User: What is the target, and where does the antibody sit on it?

Advisor: It is a thioredoxin domain-containing protein from the fungus Cercospora, possibly just one domain of it. The site consists largely of loops, with contributions from neighbouring helices and strands. Every structure and binding effect discussed here is a computer prediction, with no measurement behind it.

User: The target sequence is: MAVELENKKQYDELIASTPTVIVFAHANYTANSRTFKSHFNSVAEEKSADGKVAFAWYDAFDADDVNAELVVRTFPAYFVFQDGKRTKSVLSSLANPKQLDADVAELVG

The starting antibody Fv is: VH: EVQLVQSGAEVKKPGSSVKVSCKASGYTFTDYIMNWVRQAPGQGLEWMGEIFPKYDRTFYAQKFQGRVTITADKSTSTAYMELSSLRSEDTAVYYCARIELDEDDLNVMAYWGQGTTVTVSS VL: DIQMTQSPSSLSASVGDRVTITCRISENAGNALAWYQQKPGKAPKLLIYAASSLDDGVPSRFSGSGSGTDFTLTISSLQPEDFATYYCQHDSASTVTFGQGTKLEIK

A model of the two together, with the target as the first chain:
Amino acid sequence: MAVELENKKQYDELIASTPTVIVFAHANYTANSRTFKSHFNSVAEEKSADGKVAFAWYDAFDADDVNAELVVRTFPAYFVFQDGKRTKSVLSSLANPKQLDADVAELVG
Amino acid sequence: EVQLVQSGAEVKKPGSSVKVSCKASGYTFTDYIMNWVRQAPGQGLEWMGEIFPKYDRTFYAQKFQGRVTITADKSTSTAYMELSSLRSEDTAVYYCARIELDEDDLNVMAYWGQGTTVTVSS
Amino acid sequence: DIQMTQSPSSLSASVGDRVTITCRISENAGNALAWYQQKPGKAPKLLIYAASSLDDGVPSRFSGSGSGTDFTLTISSLQPEDFATYYCQHDSASTVTFGQGTKLEIK
């Protein structure tokens, strides 16, 4: 199940406590971000049970403090954190369903 | 017809501030990100920052963080850029530019104001 | 920091020539690359967005190609009105960056 991060405290706690996390930055005003959100949630439902990757997202226009940390201006975007460190940033046109599937497969497998 | 009309040329002394206006018409002002871009004489284009007026959400280029303030007045459909602690290096033409979202939702600057010349001289 | 380098910095060409301008970006930009034309004393004009999509009203002699880190603007048959400076622009999730510009002079 994908977790919605509502503030920086939840973000910091998740990153610190979870070996591998994907955080997706969402903005409802773009069609690509809305489409990506649907796919992200489907992947999270399918892959969270493996226990290898946690899936989280935030609304960049609600969770201002999370977005101030990540500084995302174009959406969607997602980031991979491993052992508390950001190891991958997937931005702009690269943040699409096919790329997410590939990244998740690498992390799970 | 989308139009962006900027305020007139300014001559400023070092250490002062300048506030440039950009009045928008022909579209719903609050629905589109407005950018500020400058160009020093004989030099390239330099992004300064942006505002999304609907959310009052701003982002600034790291170079200008702390010196630039971008605001929007929704009632007059006008964006503003204020640059403080002016130096001679800030002599430039300042543009506002509105985005156009394409099928890929990429932010590209399709509509530009006419530019505002700011001269900083002692 | 994102580095964007246009090549060449300047060139001279004759009417009718095929002109190629390149833009190299220090990160994988996908297709998040635009091209602008700027004539002296004027604001920039959008030519190409999403690496290869021609903006409305732009003559078909302009084309864009590339993805990732290497992008090209091509003018298939140079016209006198194409005298200008050309800029590439990358719109990343965190910032906006322009190339340094390519000045095109018509012989």

Which residues form the site?

Advisor: Numbering runs sequentially along each chain, rather than by an antibody scheme. The heavy chain faces target Y29 to N32, A60, F61 and D64. The light chain faces target L91 to L94, and both reach the loop spanning target V71 to T74. Each round is compared with the baseline, the best design so far.

User: Does light-chain T95A impair binding?

Advisor: No, predicted binding is about the same. This CDR-L3 residue hydrogen-bonds to target R73 through its backbone, which alanine does too, so the threonine side chain seems dispensable. Light-chain A93 loses a backbone hydrogen bond to target T74, at little apparent cost. The baseline keeps threonine.

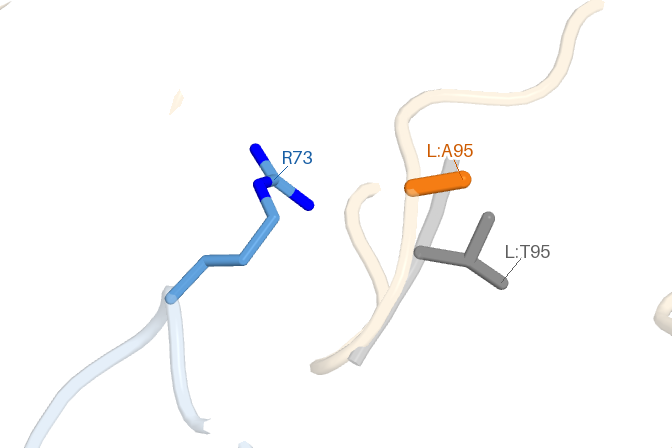
Light-chain T95A beside target R73, with the old side chain gray, the new one orange and target residues blue. Only one of the repeated predictions is pictured each time, with dashes for its possible hydrogen bonds; the description keeps to bonds found in a majority of the models.

User: Tell me plainly whether light-chain N28I helps or harms.

Advisor: It harms predicted binding badly. The CDR-L1 asparagine rests against target L94, but isoleucine, though a natural partner for leucine, makes no lasting contact. Heavy-chain D104 and D105 also lose contacts with target T30 to N32, suggesting a wider shift in the pose. The baseline stands.

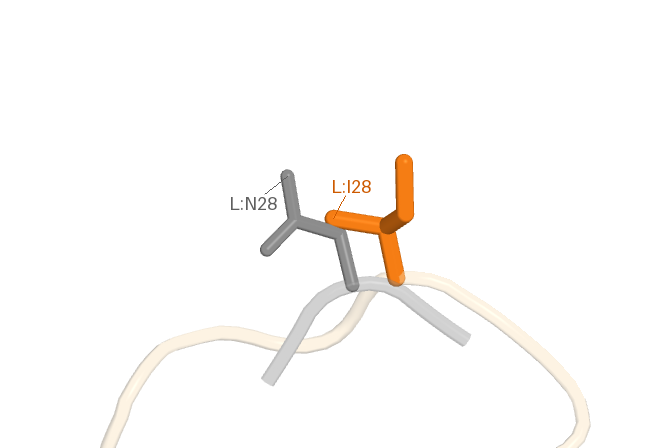
Light-chain N28I, with the old binder laid onto the new pose and no target residue close enough to draw.

User: Would you expect heavy-chain F52Y+L101T to destabilise the complex?

Advisor: Yes, severely, by prediction. In CDR-H2, tyrosine lies against target Y29 and F61 as phenylalanine does. In CDR-H3, the smaller, more polar threonine gives up leucine's contact with target Y29. The salt bridge from heavy-chain R57 to target D64 also goes. Lost hydrophobic packing is a plausible cause, but neither substitution is isolated, and neither is kept.

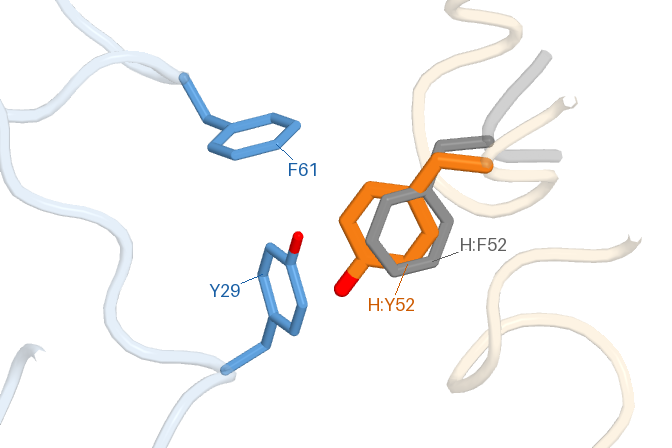
Heavy-chain F52Y with target Y29 and F61.

User: Briefly: heavy-chain L106Q and binding?

Advisor: It improves predicted binding and enters the baseline. Both leucine and glutamine at this CDR-H3 position only graze target S92 and S93, while light-chain N31 loses a hydrogen bond to target S93. An amide may suit these polar surroundings better, but the contacts don't explain the gain.

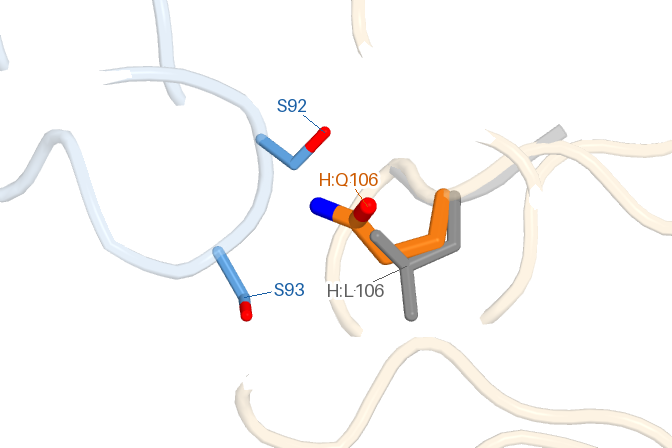
Heavy-chain L106Q near target S92 and S93.

User: Does heavy-chain F59W + light-chain G30Q impair binding?

Advisor: Yes, predicted binding is greatly impaired. Tryptophan in CDR-H2 covers target V71, V72 and R73, as phenylalanine does. Glutamine in CDR-L1 presses against target S93 and L94, which glycine only brushes. The contacts reveal no clear cause, though replacing a flexible glycine can strain a loop. Both are dropped.

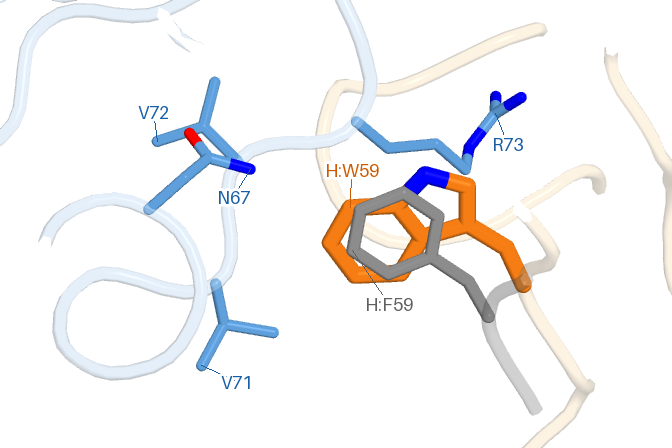
Heavy-chain F59W with target N67, V71, V72 and R73.

User: Does heavy-chain E50Y + light-chain S92Q help or harm?

Advisor: It does major predicted harm, and the antibody cannot be placed reliably. In the baseline, heavy-chain E50 forms a salt bridge with target R73, and the light-chain S92 backbone hydrogen-bonds to the same arginine. Losing the charge or crowding CDR-L3 could each be responsible. The baseline is unchanged.

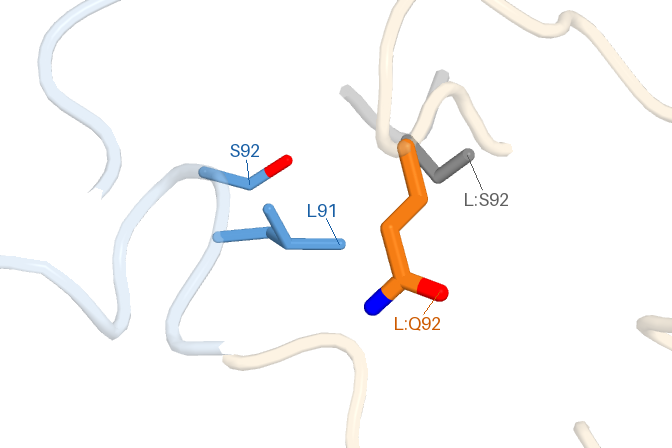
Light-chain S92Q near target L91 and S92, with the variant laid onto the earlier design's pose.

User: Would you expect heavy-chain F52S + light-chain D91S to destabilise the complex?

Advisor: Yes, the complex is likely much less stable, and no trustworthy pose emerges. The serines remove both the ring lying against target Y29 and F61 and a CDR-L3 salt bridge to target R73. Their separate costs are unknown, and neither carries forward.

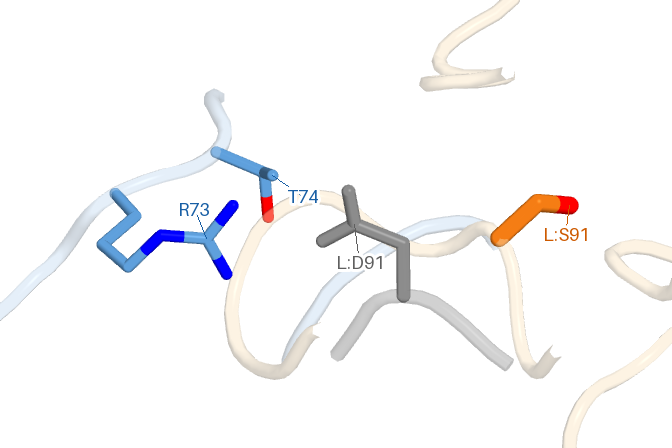
Light-chain D91S near target R73 and T74, with the variant laid onto the earlier design's pose.

User: Briefly: heavy-chain F59E + light-chain S94E?

Advisor: Predicted binding falls sharply, leaving the pose uncertain. Heavy-chain F59 normally covers target V71 to R73, while light-chain S94 skims target V71 and R73. Acids might seem attractive near an arginine, but these would add charge beside valines and remove an aromatic surface, probably a poor trade. The baseline stays.

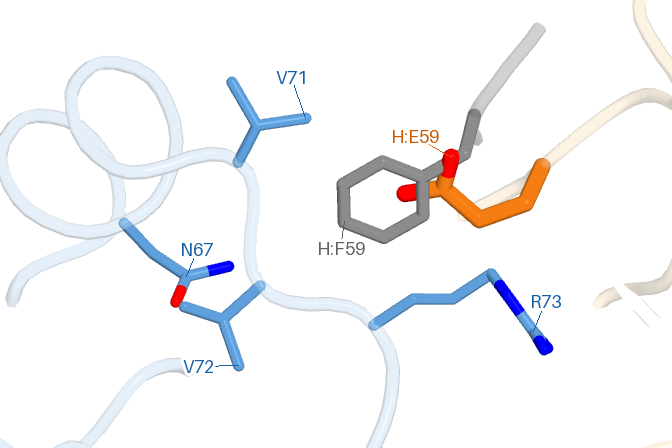
Heavy-chain F59E with target N67, V71, V72 and R73.

User: Does heavy-chain F59W alone impair binding?

Advisor: No, predicted binding is left essentially intact. Tryptophan preserves the packing against target V71 to R73, and heavy-chain I33 gains contact with target Y29. Either ring appears to fit, so the earlier loss with light-chain G30Q points to that glutamine or to the combination. With no clear gain, the baseline retains phenylalanine.

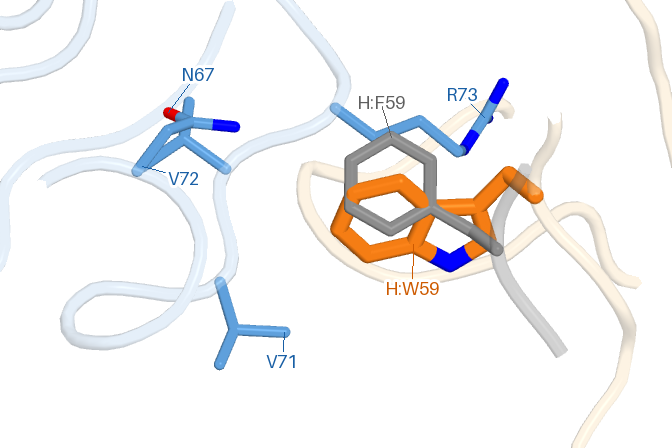
Heavy-chain F59W, as a single substitution, with target N67, V71, V72 and R73.

User: Tell me plainly whether heavy-chain D105S + light-chain G30T helps or harms.

Advisor: It harms predicted binding greatly, with no dependable pose. Heavy-chain D105 in CDR-H3 sits against target T30 and N32 and hydrogen-bonds to the backbone of target A31 and N32. Serine may be too short and lacks the charge, while a branched threonine may fit poorly where glycine skims target S93 and L94. Neither is adopted.

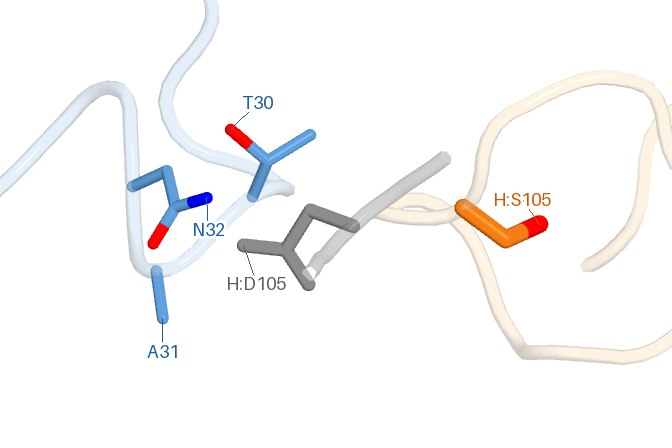
Heavy-chain D105S near target T30, A31 and N32, with the variant laid onto the earlier design's pose.

User: Would you expect light-chain A29T+G30L to destabilise the complex?

Advisor: Yes, it is likely destabilised. Alanine just brushes target S93, and threonine makes only glancing contact with target S92 to L94. Leucine, unlike glycine, packs against target S93 and forms a backbone hydrogen bond to it. These added contacts don't account for the decline, which might reflect strain in CDR-L1. The baseline holds.

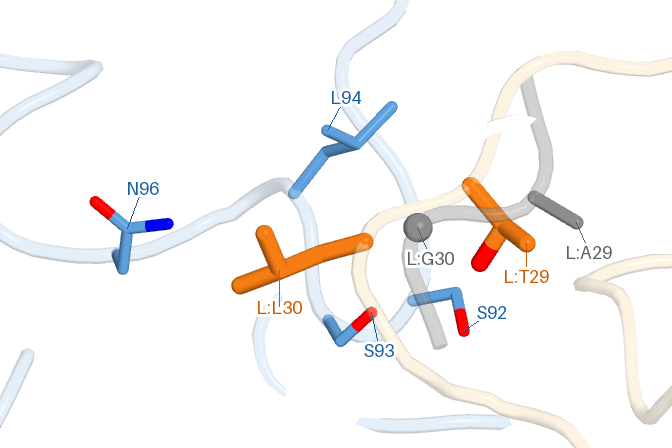
Light-chain A29T+G30L with target S92, S93, L94 and N96.

User: Briefly: heavy-chain E50W + light-chain S92Y?

Advisor: Predicted binding is far weaker, and the model finds no convincing placement. Again the heavy-chain E50 salt bridge to target R73 is removed, and a larger residue replaces the serine whose backbone bonds to that arginine. Aromatic rings can stack on arginine, but apparently don't compensate here. Both are discarded.

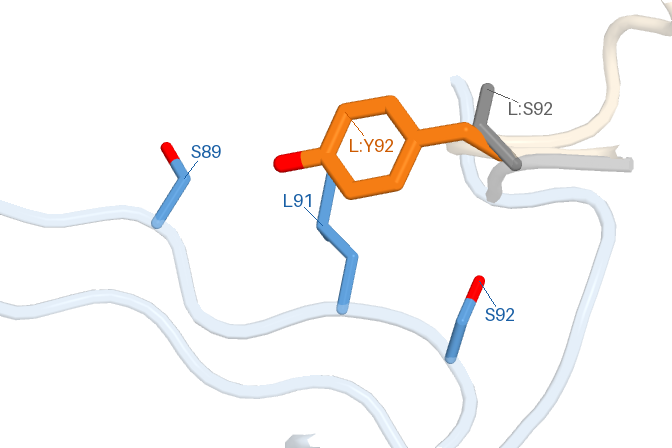
Light-chain S92Y near target S89, L91 and S92, with the variant laid onto the earlier design's pose.

User: Does light-chain N28I+V96F impair binding?

Advisor: Yes, predicted binding is impaired. This time isoleucine keeps asparagine's contact with target L94, so losing that contact cannot be a general explanation for N28I. Phenylalanine in CDR-L3 leans on target R73, which valine hardly reaches, but light-chain S92 loses its backbone hydrogen bond there. The ring may disturb the arginine's polar surroundings. Neither is kept.

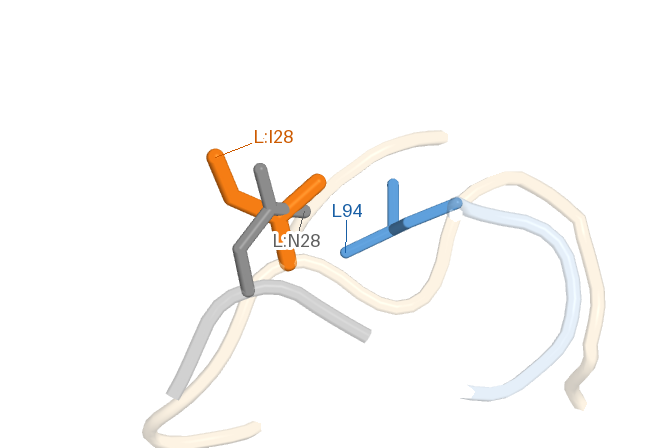
Light-chain N28I beside target L94.

User: Does heavy-chain R57K + light-chain D91S help or harm?

Advisor: It harms predicted binding. Lysine in CDR-H2 retains the packing on target F61 and the salt bridge to target D64, but loses arginine's hydrogen bond to the target A60 backbone, perhaps because it offers fewer donors. Serine turns the salt bridge with target R73 into a hydrogen bond. Either could matter, and the baseline is unchanged.

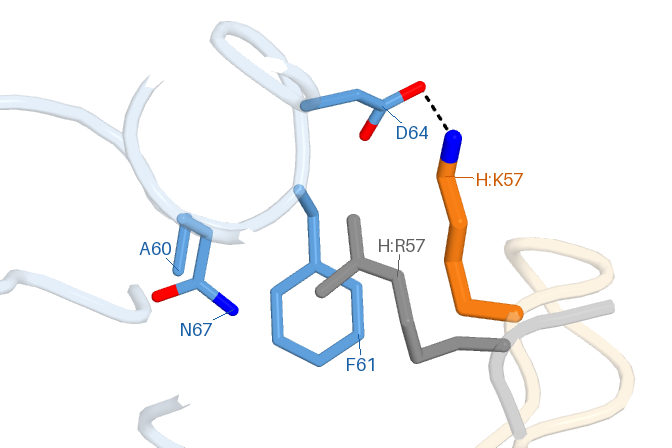
Heavy-chain R57K with target A60, F61, D64 and N67.

User: Would you expect heavy-chain D105E + light-chain D91G to destabilise the complex?

Advisor: Yes, predicted stability drops. Glutamate keeps the charge but loses aspartate's hold on target T30 to N32, suggesting that length matters. The backbone hydrogen bond to target N32 passes from heavy-chain D104 to E103. Glycine also gives up the salt bridge and scarcely meets target R73, so the cost may be shared. Neither carries forward.

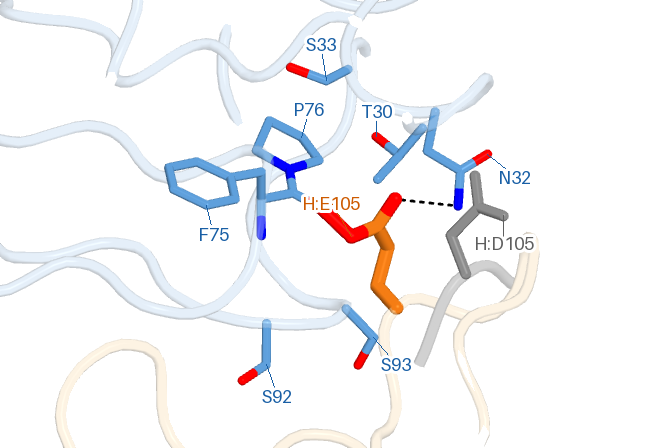
Heavy-chain D105E with target T30, N32, S33, F75, P76, S92 and S93.

User: Briefly: heavy-chain D105L?

Advisor: It impairs predicted binding. Leucine is close to aspartate in shape but cannot accept side-chain hydrogen bonds, and the contacts with target T30 to N32 disappear. Light-chain N31 regains its hydrogen bond to target S93, apparently not enough to compensate. This single substitution supports keeping aspartate, as the baseline does.

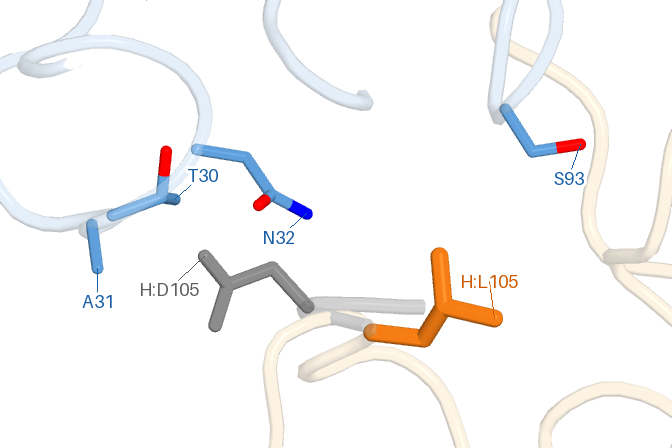
Heavy-chain D105L with target T30, A31, N32 and S93.

User: Does heavy-chain N107Q + light-chain A93N impair binding?

Advisor: No, it improves predicted binding, and both join the baseline. In CDR-L3, alanine has a backbone hydrogen bond to target R73 and touches target L91. Asparagine keeps a backbone bond to the arginine, packs against target V72 and R73, and adds bonds to the backbone of target V71, R73 and T74 and to the T74 side chain. Light-chain S92 and T95 lose their bonds to target R73. In CDR-H3, glutamine stays peripheral like the asparagine it replaces, brushing target Y29 as well as R73 and T74. The new light-chain amide plausibly suits this loop's available backbone, but its effect isn't isolated.

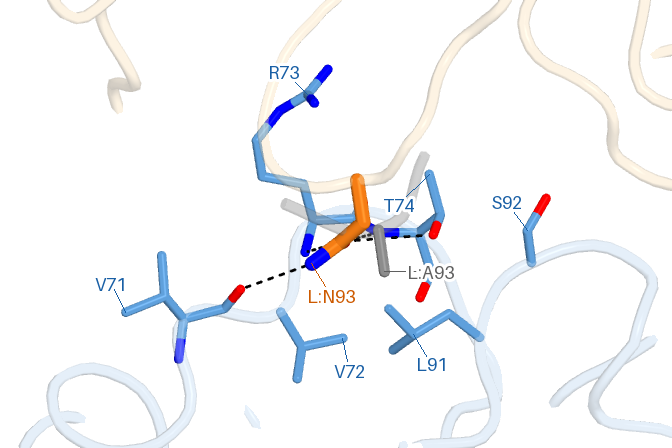
Light-chain A93N with target V71, V72, R73, T74, L91 and S92.

User: Tell me plainly whether heavy-chain I99V + light-chain D91N helps or harms.

Advisor: It helps predicted binding and becomes the baseline. Neither isoleucine nor valine at this CDR-H3 position contacts the target consistently. Asparagine replaces the salt bridge to target R73 with a hydrogen bond, so that charge appears dispensable here. Heavy-chain Q106 now bonds to target S92 and packs against S93, and heavy-chain F59 gains contact with target V72. Heavy-chain W47 leaves target R73, and light-chain N93 leaves target V71 and V72. The loops may settle differently, but the credit can't be divided.

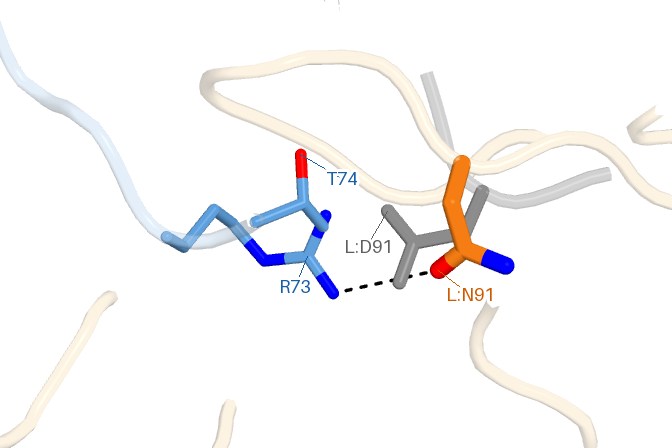
Light-chain D91N with target R73 and T74.

User: Which design is best overall?

Advisor: The one carrying heavy-chain I99V+L106Q+N107Q and light-chain D91N+A93N. It is predicted to bind far better than the start, with a confidently modelled interface. In that model, heavy-chain Q107 hydrogen-bonds to target R73, while light-chain N93 bonds to it backbone to backbone and touches target L91.

Its sequence is: VH: EVQLVQSGAEVKKPGSSVKVSCKASGYTFTDYIMNWVRQAPGQGLEWMGEIFPKYDRTFYAQKFQGRVTITADKSTSTAYMELSSLRSEDTAVYYCARVELDEDDQQVMAYWGQGTTVTVSS VL: DIQMTQSPSSLSASVGDRVTITCRISENAGNALAWYQQKPGKAPKLLIYAASSLDDGVPSRFSGSGSGTDFTLTISSLQPEDFATYYCQHNSNSTVTFGQGTKLEIK

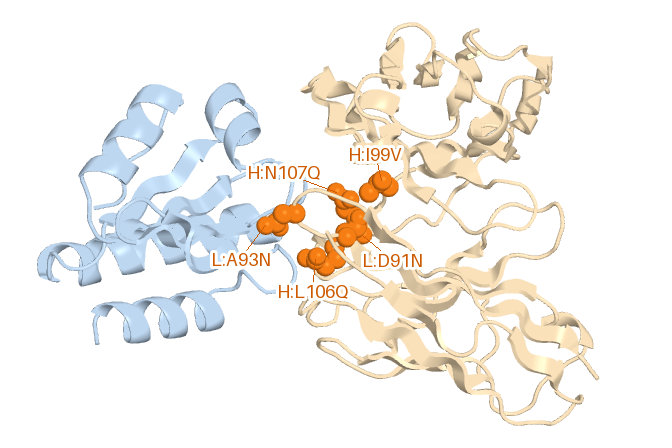
The whole final complex, with the target pale blue, the binder pale orange and side chains that differ from the start as orange spheres.

User: What does this target want from a binder?

Advisor: The predictions favor surrounding target R73 with an acid at heavy-chain 50, CDR-L3 backbone groups, and neutral amides at light-chain 91 and 93 and heavy-chain 107. They favor aromatics at heavy-chain 52, against target Y29 and F61, and at heavy-chain 59, over target V71 to R73, with leucine at heavy-chain 101 and arginine at heavy-chain 57 facing target D64. Much of that rests on paired substitutions. Single substitutions support aspartate at heavy-chain 105 for the backbone of target A31 and N32, glutamine at heavy-chain 106 beside the target's serines, and asparagine at light-chain 28.

The predictions disfavor isoleucine at light-chain 28 and replacing heavy-chain D105. With less certainty about the individual causes, they also argue against enlarging light-chain G30 or S92, exchanging heavy-chain E50 for a ring, and putting small polar or acidic residues in place of heavy-chain F52 or F59.